A site built mostly of loops and crowded with charges of both signs poses an awkward chemical problem. Each polar group that a binder covers must give up water and find a new partner, and a charge that complements one neighbor may repel the next. The fungal magnesium-dependent phosphatase-1 considered here presented such a surface, with aromatic side chains scattered among its acids and arginines.

The target had this sequence: MPKLIAFDLDYTLWDLWIDTHVTGPLHRNKNTLNEVRDRHNDVICFYKQVPDILHRIRDAGVTIAAVSRTCAPNLARQALSLLLVPPKRGDADGKVLKAESFFDEMEIYPGSKLKHFKKIHERTGIPYDEMLFFDDEHRNSEVESLGVTFCLVRNGMDLQTFEKGLAEWRSRHPVKVVEDPAGDADD

The starting design, a 63-residue minibinder with two helices, was: MIEKIIELILDQFRRFLKHLYEYVKKVLGSHHSHHHRRRRLKRFIKKAWKRFQNDVKEILENN

The two are predicted to dock like this:
Amino acid sequence: MPKLIAFDLDYTLWDLWIDTHVTGPLHRNKNTLNEVRDRHNDVICFYKQVPDILHRIRDAGVTIAAVSRTCAPNLARQALSLLLVPPKRGDADGKVLKAESFFDEMEIYPGSKLKHFKKIHERTGIPYDEMLFFDDEHRNSEVESLGVTFCLVRNGMDLQTFEKGLAEWRSRHPVKVVEDPAGDADD
Amino acid sequence: MIEKIIELILDQFRRFLKHLYEYVKKVLGSHHSHHHRRRRLKRFIKKAWKRFQNDVKEILENN
């Protein structure tokens, strides 16, 4: 596992452009899981498998970041504060958490994502080569110039895409070549 | 290369058209009044076009 996994929001975690398709203010009906509504009562929700992915990363002790270039940063933060993440599969009595509680880092504002990742690096001290980034737009692969591993999301985040990104990161971080006979020191 | 820049811009335009089509279907399938639907479509088109313009500007600045 990398030390940090970052996600774009629009068409990566939810199936819309929050600065275009959504009209604030947002609300949640009572304790409805994975569902927030805008002024027109249109639904905002994570893709089906996103809750399981968030739980998996958090359980691994890995830092989760939101990295978005939306022109509606306040609306995006409001959505994350209102969305309720379903409990882990098989833990029906599990605590229901707000989506924002999963995101240890948030960089949500317009512009090149090089700036977003530089700020995260400065704030956390996590090396760029320990960062894995999921985004639906190929142009954001420019973050690889920093050393961040980029994984293109084609049809929203799902477990298959998540595993593909992990495999790509692992392929760039092979098992250390041991130059002395000490062996297993690096686990 | 100019060819690569043009392809990047065309890709953003295809994304704009795709999202416009999806939003039009959504609004036409709603139970809102014609006035309400017209206002939603007008607002969406304005925002989506501005988003496309900003994306093109960024492509030109980075290439």

None of the binders was made or assayed, and all structures and effects on binding are computed predictions. The starting sequence could not be placed on the target with confidence. It served as the first working design, the name used here for the best design so far, on which each variant was built.

Versus the working design, K47->L was predicted to bind about equally well. The replacement exchanged a flexible cation in the binder's second helix for a branched hydrocarbon. Neither version had a dependable position on the target, so no contacts could be compared, and the lysine stayed.

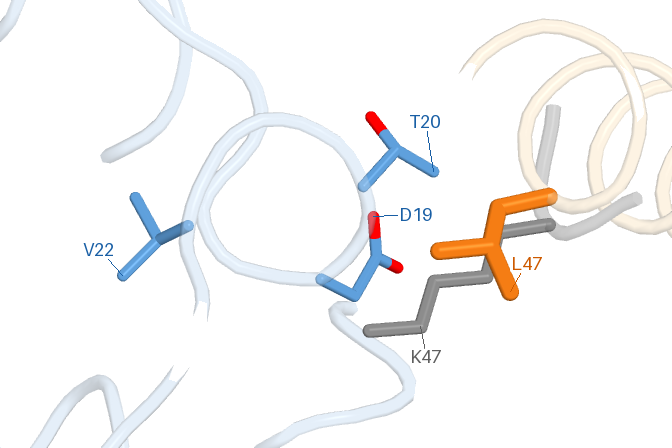
Binder replacement K47->L near target D19, T20 and V22, with the old side chain in gray, the new one in orange and target residues in blue. Here and below, any dashes link polar atoms that lie close in one sampled model; the description keeps to bonds found in a majority of the models.

The H19->Q/R40->N variant was expected to show weaker binding than the working design. It put an amide in each helix, removing a ring from the first and a positive charge from the second. The docking remained uncertain, leaving the decline unexplained, and both replacements were dropped.

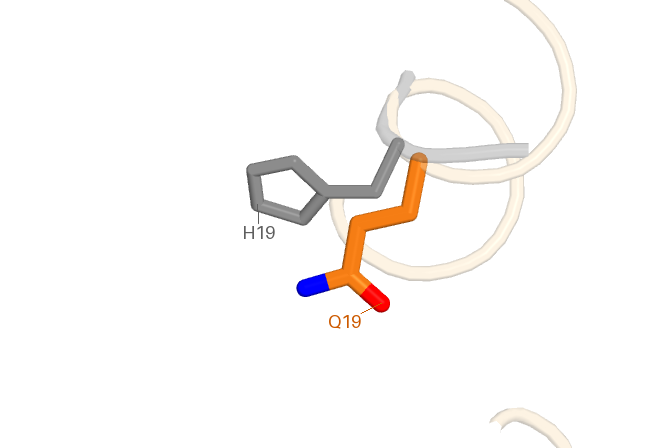
Binder replacement H19->Q, with the old binder superimposed on the new pose and no target residue near enough to be drawn.

As a variant of the working design, R43->I was computed to be about as effective a binder. Trading a charge in the second helix for a nonpolar group still gave no well-defined complex, and the arginine was retained.

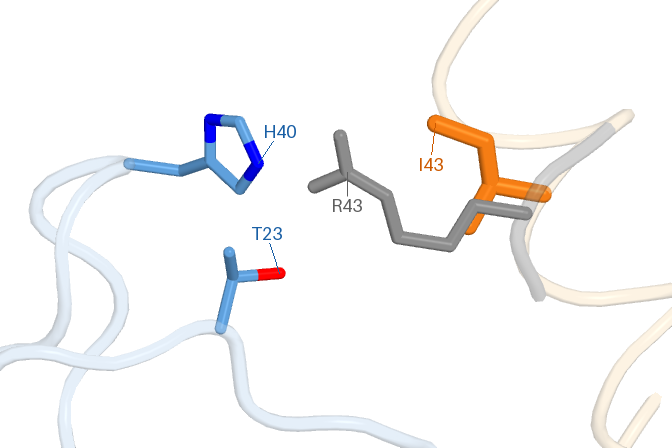
Binder replacement R43->I, shown with target T23 and H40.

Y23->K/F44->T was likewise predicted to bind about as well as the working design. Each helix lost an aromatic ring, but without a reliable interface the tie said little about whether those rings could be useful. Neither replacement was kept.

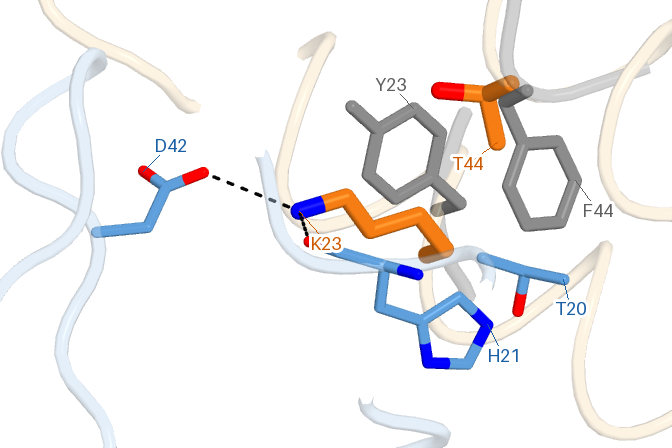
Binder replacements Y23->K/F44->T, shown with target T20, H21 and D42.

The K47->Y/R51->E variant was expected to bind more weakly than the working design. It removed one positive charge from the second helix and reversed another about a turn away. The models were again too uncertain to supply a reason, and the starting sequence remained in place.

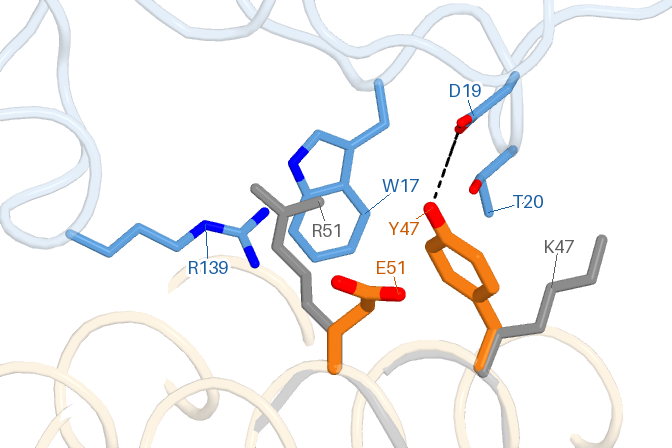
Binder replacements K47->Y/R51->E near target W17, D19, T20 and R139, with the old binder superimposed on the new pose.

R51->H produced a far stronger predicted binder. The complex now had a credible geometry, in which binder H51, in the second helix, packed against target W17 and D19 and formed a hydrogen bond to D19. Histidine offers a compact, flat ring with polar nitrogens, so it can lie against an aromatic neighbor while engaging a carboxylate. Arginine might seem the natural partner for an aspartate, but its longer side chain may have fitted this spot less well. That remains an inference, since the arginine had no trustworthy contacts for comparison. This variant became the working design.

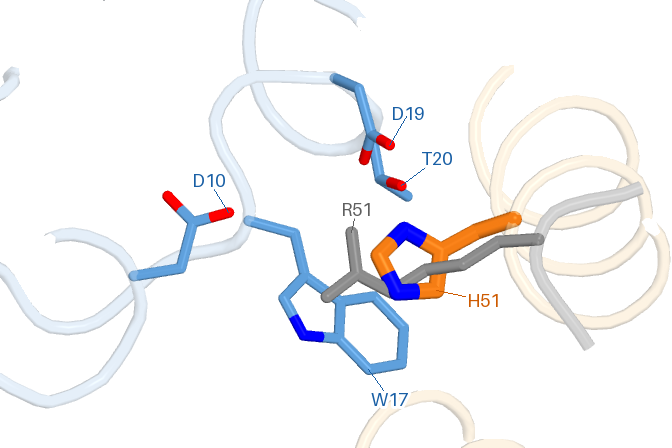
Binder replacement R51->H, shown with target D10, W17, D19 and T20.

Versus the new working design, K47->Y was predicted to bind far worse. Binder K47 had packed against target T20 while hydrogen bonding to target T23 and the backbone of V22. The tyrosine lay against target T20 and H21 but made neither bond, probably because a rigid ring could not deliver its hydroxyl where the flexible lysine had put its amino group.

The disturbance spread. Binder H19 lost its hydrogen bond to target Y11, binder R40 its bond to the backbone of target H40, and binder F44 its packing against target T20. New hydrogen bonds joined binder K18 to the backbone of target R154 and binder H51 to target W17, and binder R43 formed a salt bridge with target D42. These evidently did not compensate, and the lysine stayed.

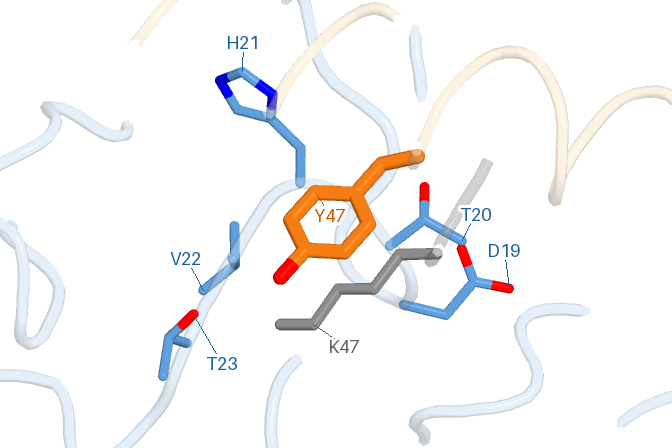
Binder replacement K47->Y, shown with target D19, T20, H21, V22 and T23.

The R15->E variant was expected to show much weaker binding than the working design. From the first helix, binder R15 had formed salt bridges with target D136 and E137 and also packed against E137. With glutamate there, the binder could no longer be positioned reliably. The likely cause was that charge reversal both removed the attraction and presented an acid to an acidic loop. The arginine was retained.

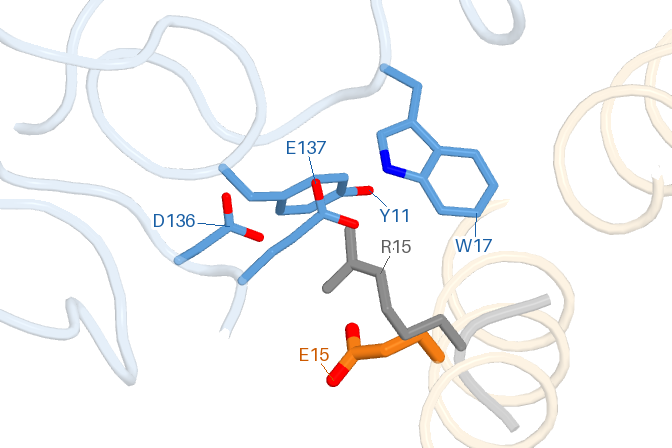
Binder replacement R15->E, shown with target Y11, W17, D136 and E137.

As a variant of the working design, K47->R was a stronger predicted binder. The arginine preserved the lysine's packing against target T20 and its hydrogen bonds to target T23 and the V22 backbone. Because the partners were unchanged, the contacts alone did not explain the gain. A guanidinium group spreads its donors over a broad plane and may have met the same acceptors at better angles, while keeping the flexible stem that tyrosine lacked. R47 was carried forward alongside H51.

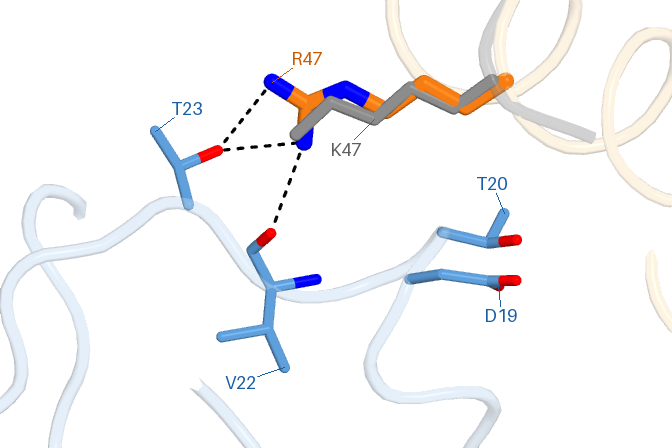
Binder replacement K47->R, shown with target D19, T20, V22 and T23.

Versus this working design, Q12->E was predicted to bind about equally well. Binder Q12, in the first helix, had hydrogen bonded to target E137. The glutamate instead packed against target R139 and formed a salt bridge with it, but also brought a negative charge close to E137. Elsewhere, binder E58 gained a salt bridge with target R139, and binder R15 lost its packing against target W17. Gains and losses appeared to cancel, as can happen when a new charge sits between neighbors of opposite sign. The glutamine stayed.

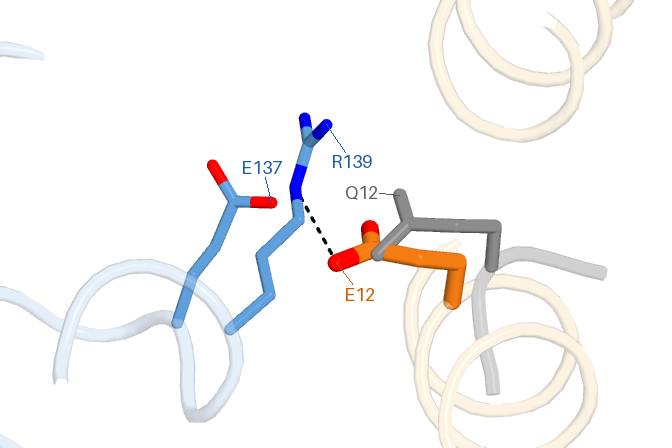
Binder replacement Q12->E, shown with target E137 and R139.

The H19->V/N62->D variant was expected to show stronger binding than the working design. In the first helix, binder V19 kept the histidine's packing against target Y11 and W17 while giving up the hydrogen bond to Y11. A small hydrocarbon can cover aromatic surface without burying polar atoms of its own, which may have helped. At the end of the second helix, binder N62 had only grazed target S112, and D62 now lay near the similarly charged target E142. The valine was therefore the more plausible source of the gain, but neither replacement was examined alone. Both entered the working design.

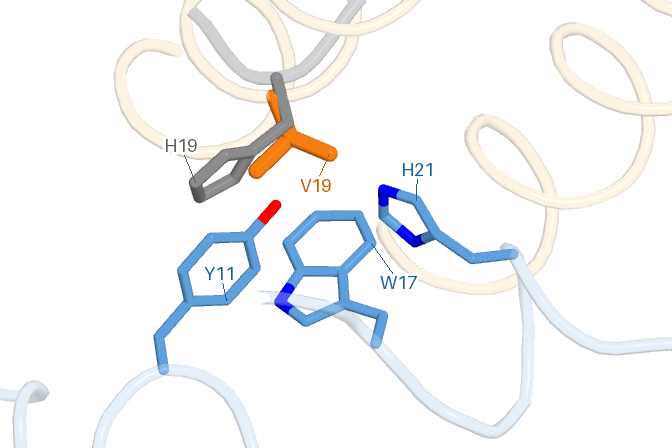
Binder replacement H19->V, shown with target Y11, W17 and H21.

L8->I gave a binder predicted to be about as effective as the working design. The leucine, early in the first helix, had made only glancing contact with target R139, whereas the isoleucine packed against it. This extra nonpolar contact apparently counted for little, and L8 was kept.

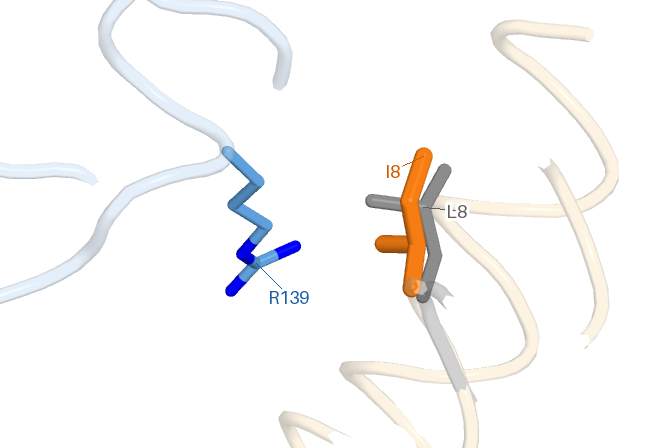
Binder replacement L8->I, shown with target R139.

Versus the working design, V19->L/E58->M was predicted to bind far worse, and the complex lost its well-defined arrangement. Binder E58, in the second helix, had formed salt bridges with target R69 and R139 and a hydrogen bond to the backbone of target G111. Uncharged methionine could not reproduce that network. Leucine might also have fitted less well than valine against target Y11 and W17, although the larger histidine had been accommodated there. Loss of the carboxylate was the likelier explanation, but the effects could not be separated. Both replacements were discarded.

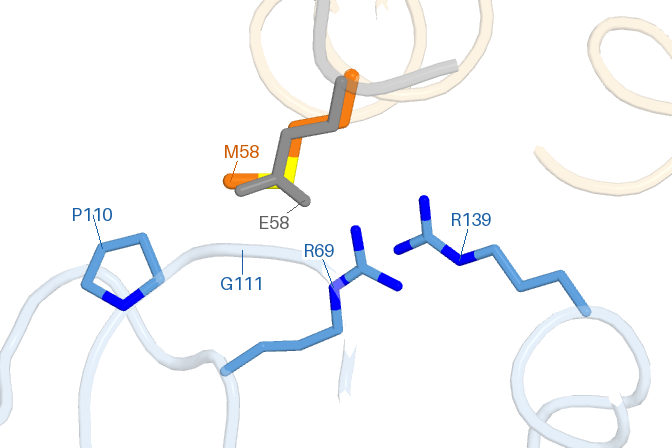
Binder replacement E58->M, shown with target R69, P110, G111 and R139.

The H51->K/D55->H variant was expected to show much weaker binding than the working design. Binder K51 still packed against target W17 and D19, and now formed a salt bridge with D19. A turn along the helix, binder D55 had packed against target R139 and formed a salt bridge with it, despite lying near target E137. H55 offered only a hydrogen bond to R139.

Binder R47 gained a hydrogen bond to the backbone of target T20, but binder R40 and E58 lost theirs to the backbones of target H40 and G111, respectively. Binder N54 also left target C71. Either replacement could have unsettled the second helix, and the new salt bridge did not rescue the pair. Neither was kept.

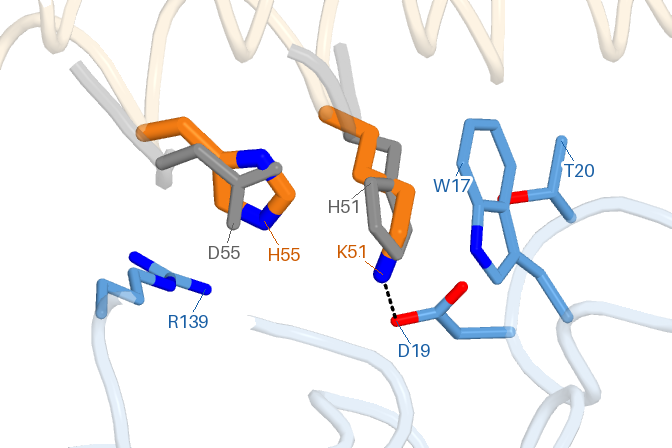
Binder replacements H51->K/D55->H, shown with target W17, D19, T20 and R139.

As a variant of the working design, F44->I/D55->R was a weaker predicted binder. Binder F44 had spanned target T20 and H21, whereas the smaller isoleucine reached only T20. Binder R55 formed a salt bridge with target E137 but placed its positive charge near target R69 and R139. Binder R15 lost its own salt bridge with E137, suggesting competition for that acid. Binder R15 and R47 gained hydrogen bonds to the backbones of target D136 and T20, while binder R40 and E58 again lost their backbone partners. Reduced packing and misplaced charge could both have contributed, and the pair was rejected.

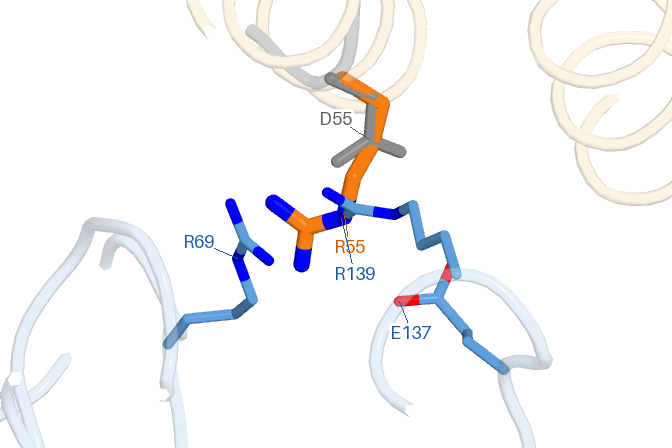
Binder replacement D55->R, shown with target R69, E137 and R139.

Versus the working design, D55->L was predicted to bind worse. The leucine relieved the repulsion from target E137 but forfeited the salt bridge with target R139, and it scarcely reached either residue. The backbone hydrogen bonds made by binder R40 and E58 disappeared once more, as did the packing of binder N54 against target C71. This single replacement suggested that the aspartate's pairing with R139 outweighed its unfavorable neighbor and helped seat the helix, a reading consistent with the histidine and arginine variants. D55 stayed.

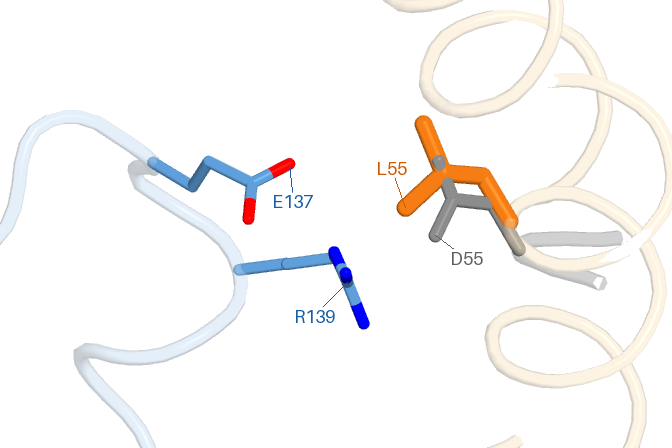
Binder replacement D55->L, shown with target E137 and R139.

The best design overall carried H19->V/K47->R/R51->H/N62->D. It had a confidently modelled interface and was predicted to bind far better than the starting design.

Its sequence was: MIEKIIELILDQFRRFLKVLYEYVKKVLGSHHSHHHRRRRLKRFIKRAWKHFQNDVKEILEDN

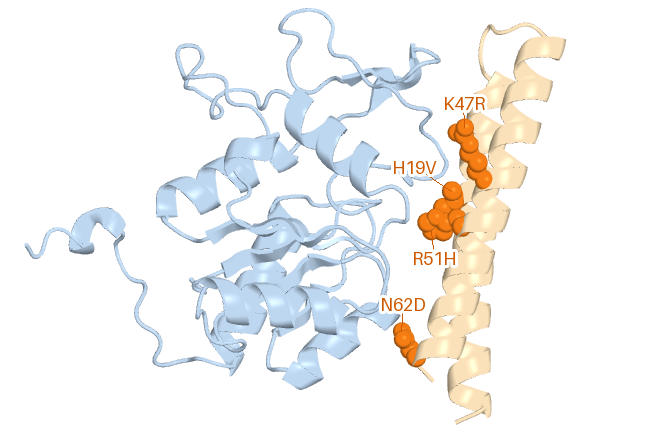
The whole final complex, with the target in pale blue, the binder in pale orange and the side chains that differ from the start as orange spheres.

For this target, the predictions favored a binder that matched each patch locally. The clearest preferences were for histidine at binder position 51, against target W17 and D19, and for a flexible, positively charged hydrogen-bond donor at 47, preferably arginine, beside target T20, V22 and T23. They also favored arginine at binder position 15, facing target D136 and E137, and aspartate at 55, facing target R139. Paired replacements gave less direct support to glutamate at binder position 58 between target R69 and R139, valine at 19 against target Y11 and W17, and phenylalanine at 44 over target T20 and H21. Binder positions 8 and 12 tolerated the conservative alternatives tried, and the value of D62 was unresolved.

The models argued against an aromatic ring at binder position 47, an acid at 15, and removal of the carboxylate at 55 or, less certainly, 58. They also gave little reason to add a salt bridge for its own sake, particularly where it brought like charges together or came at the expense of hydrogen bonds to the target's backbone.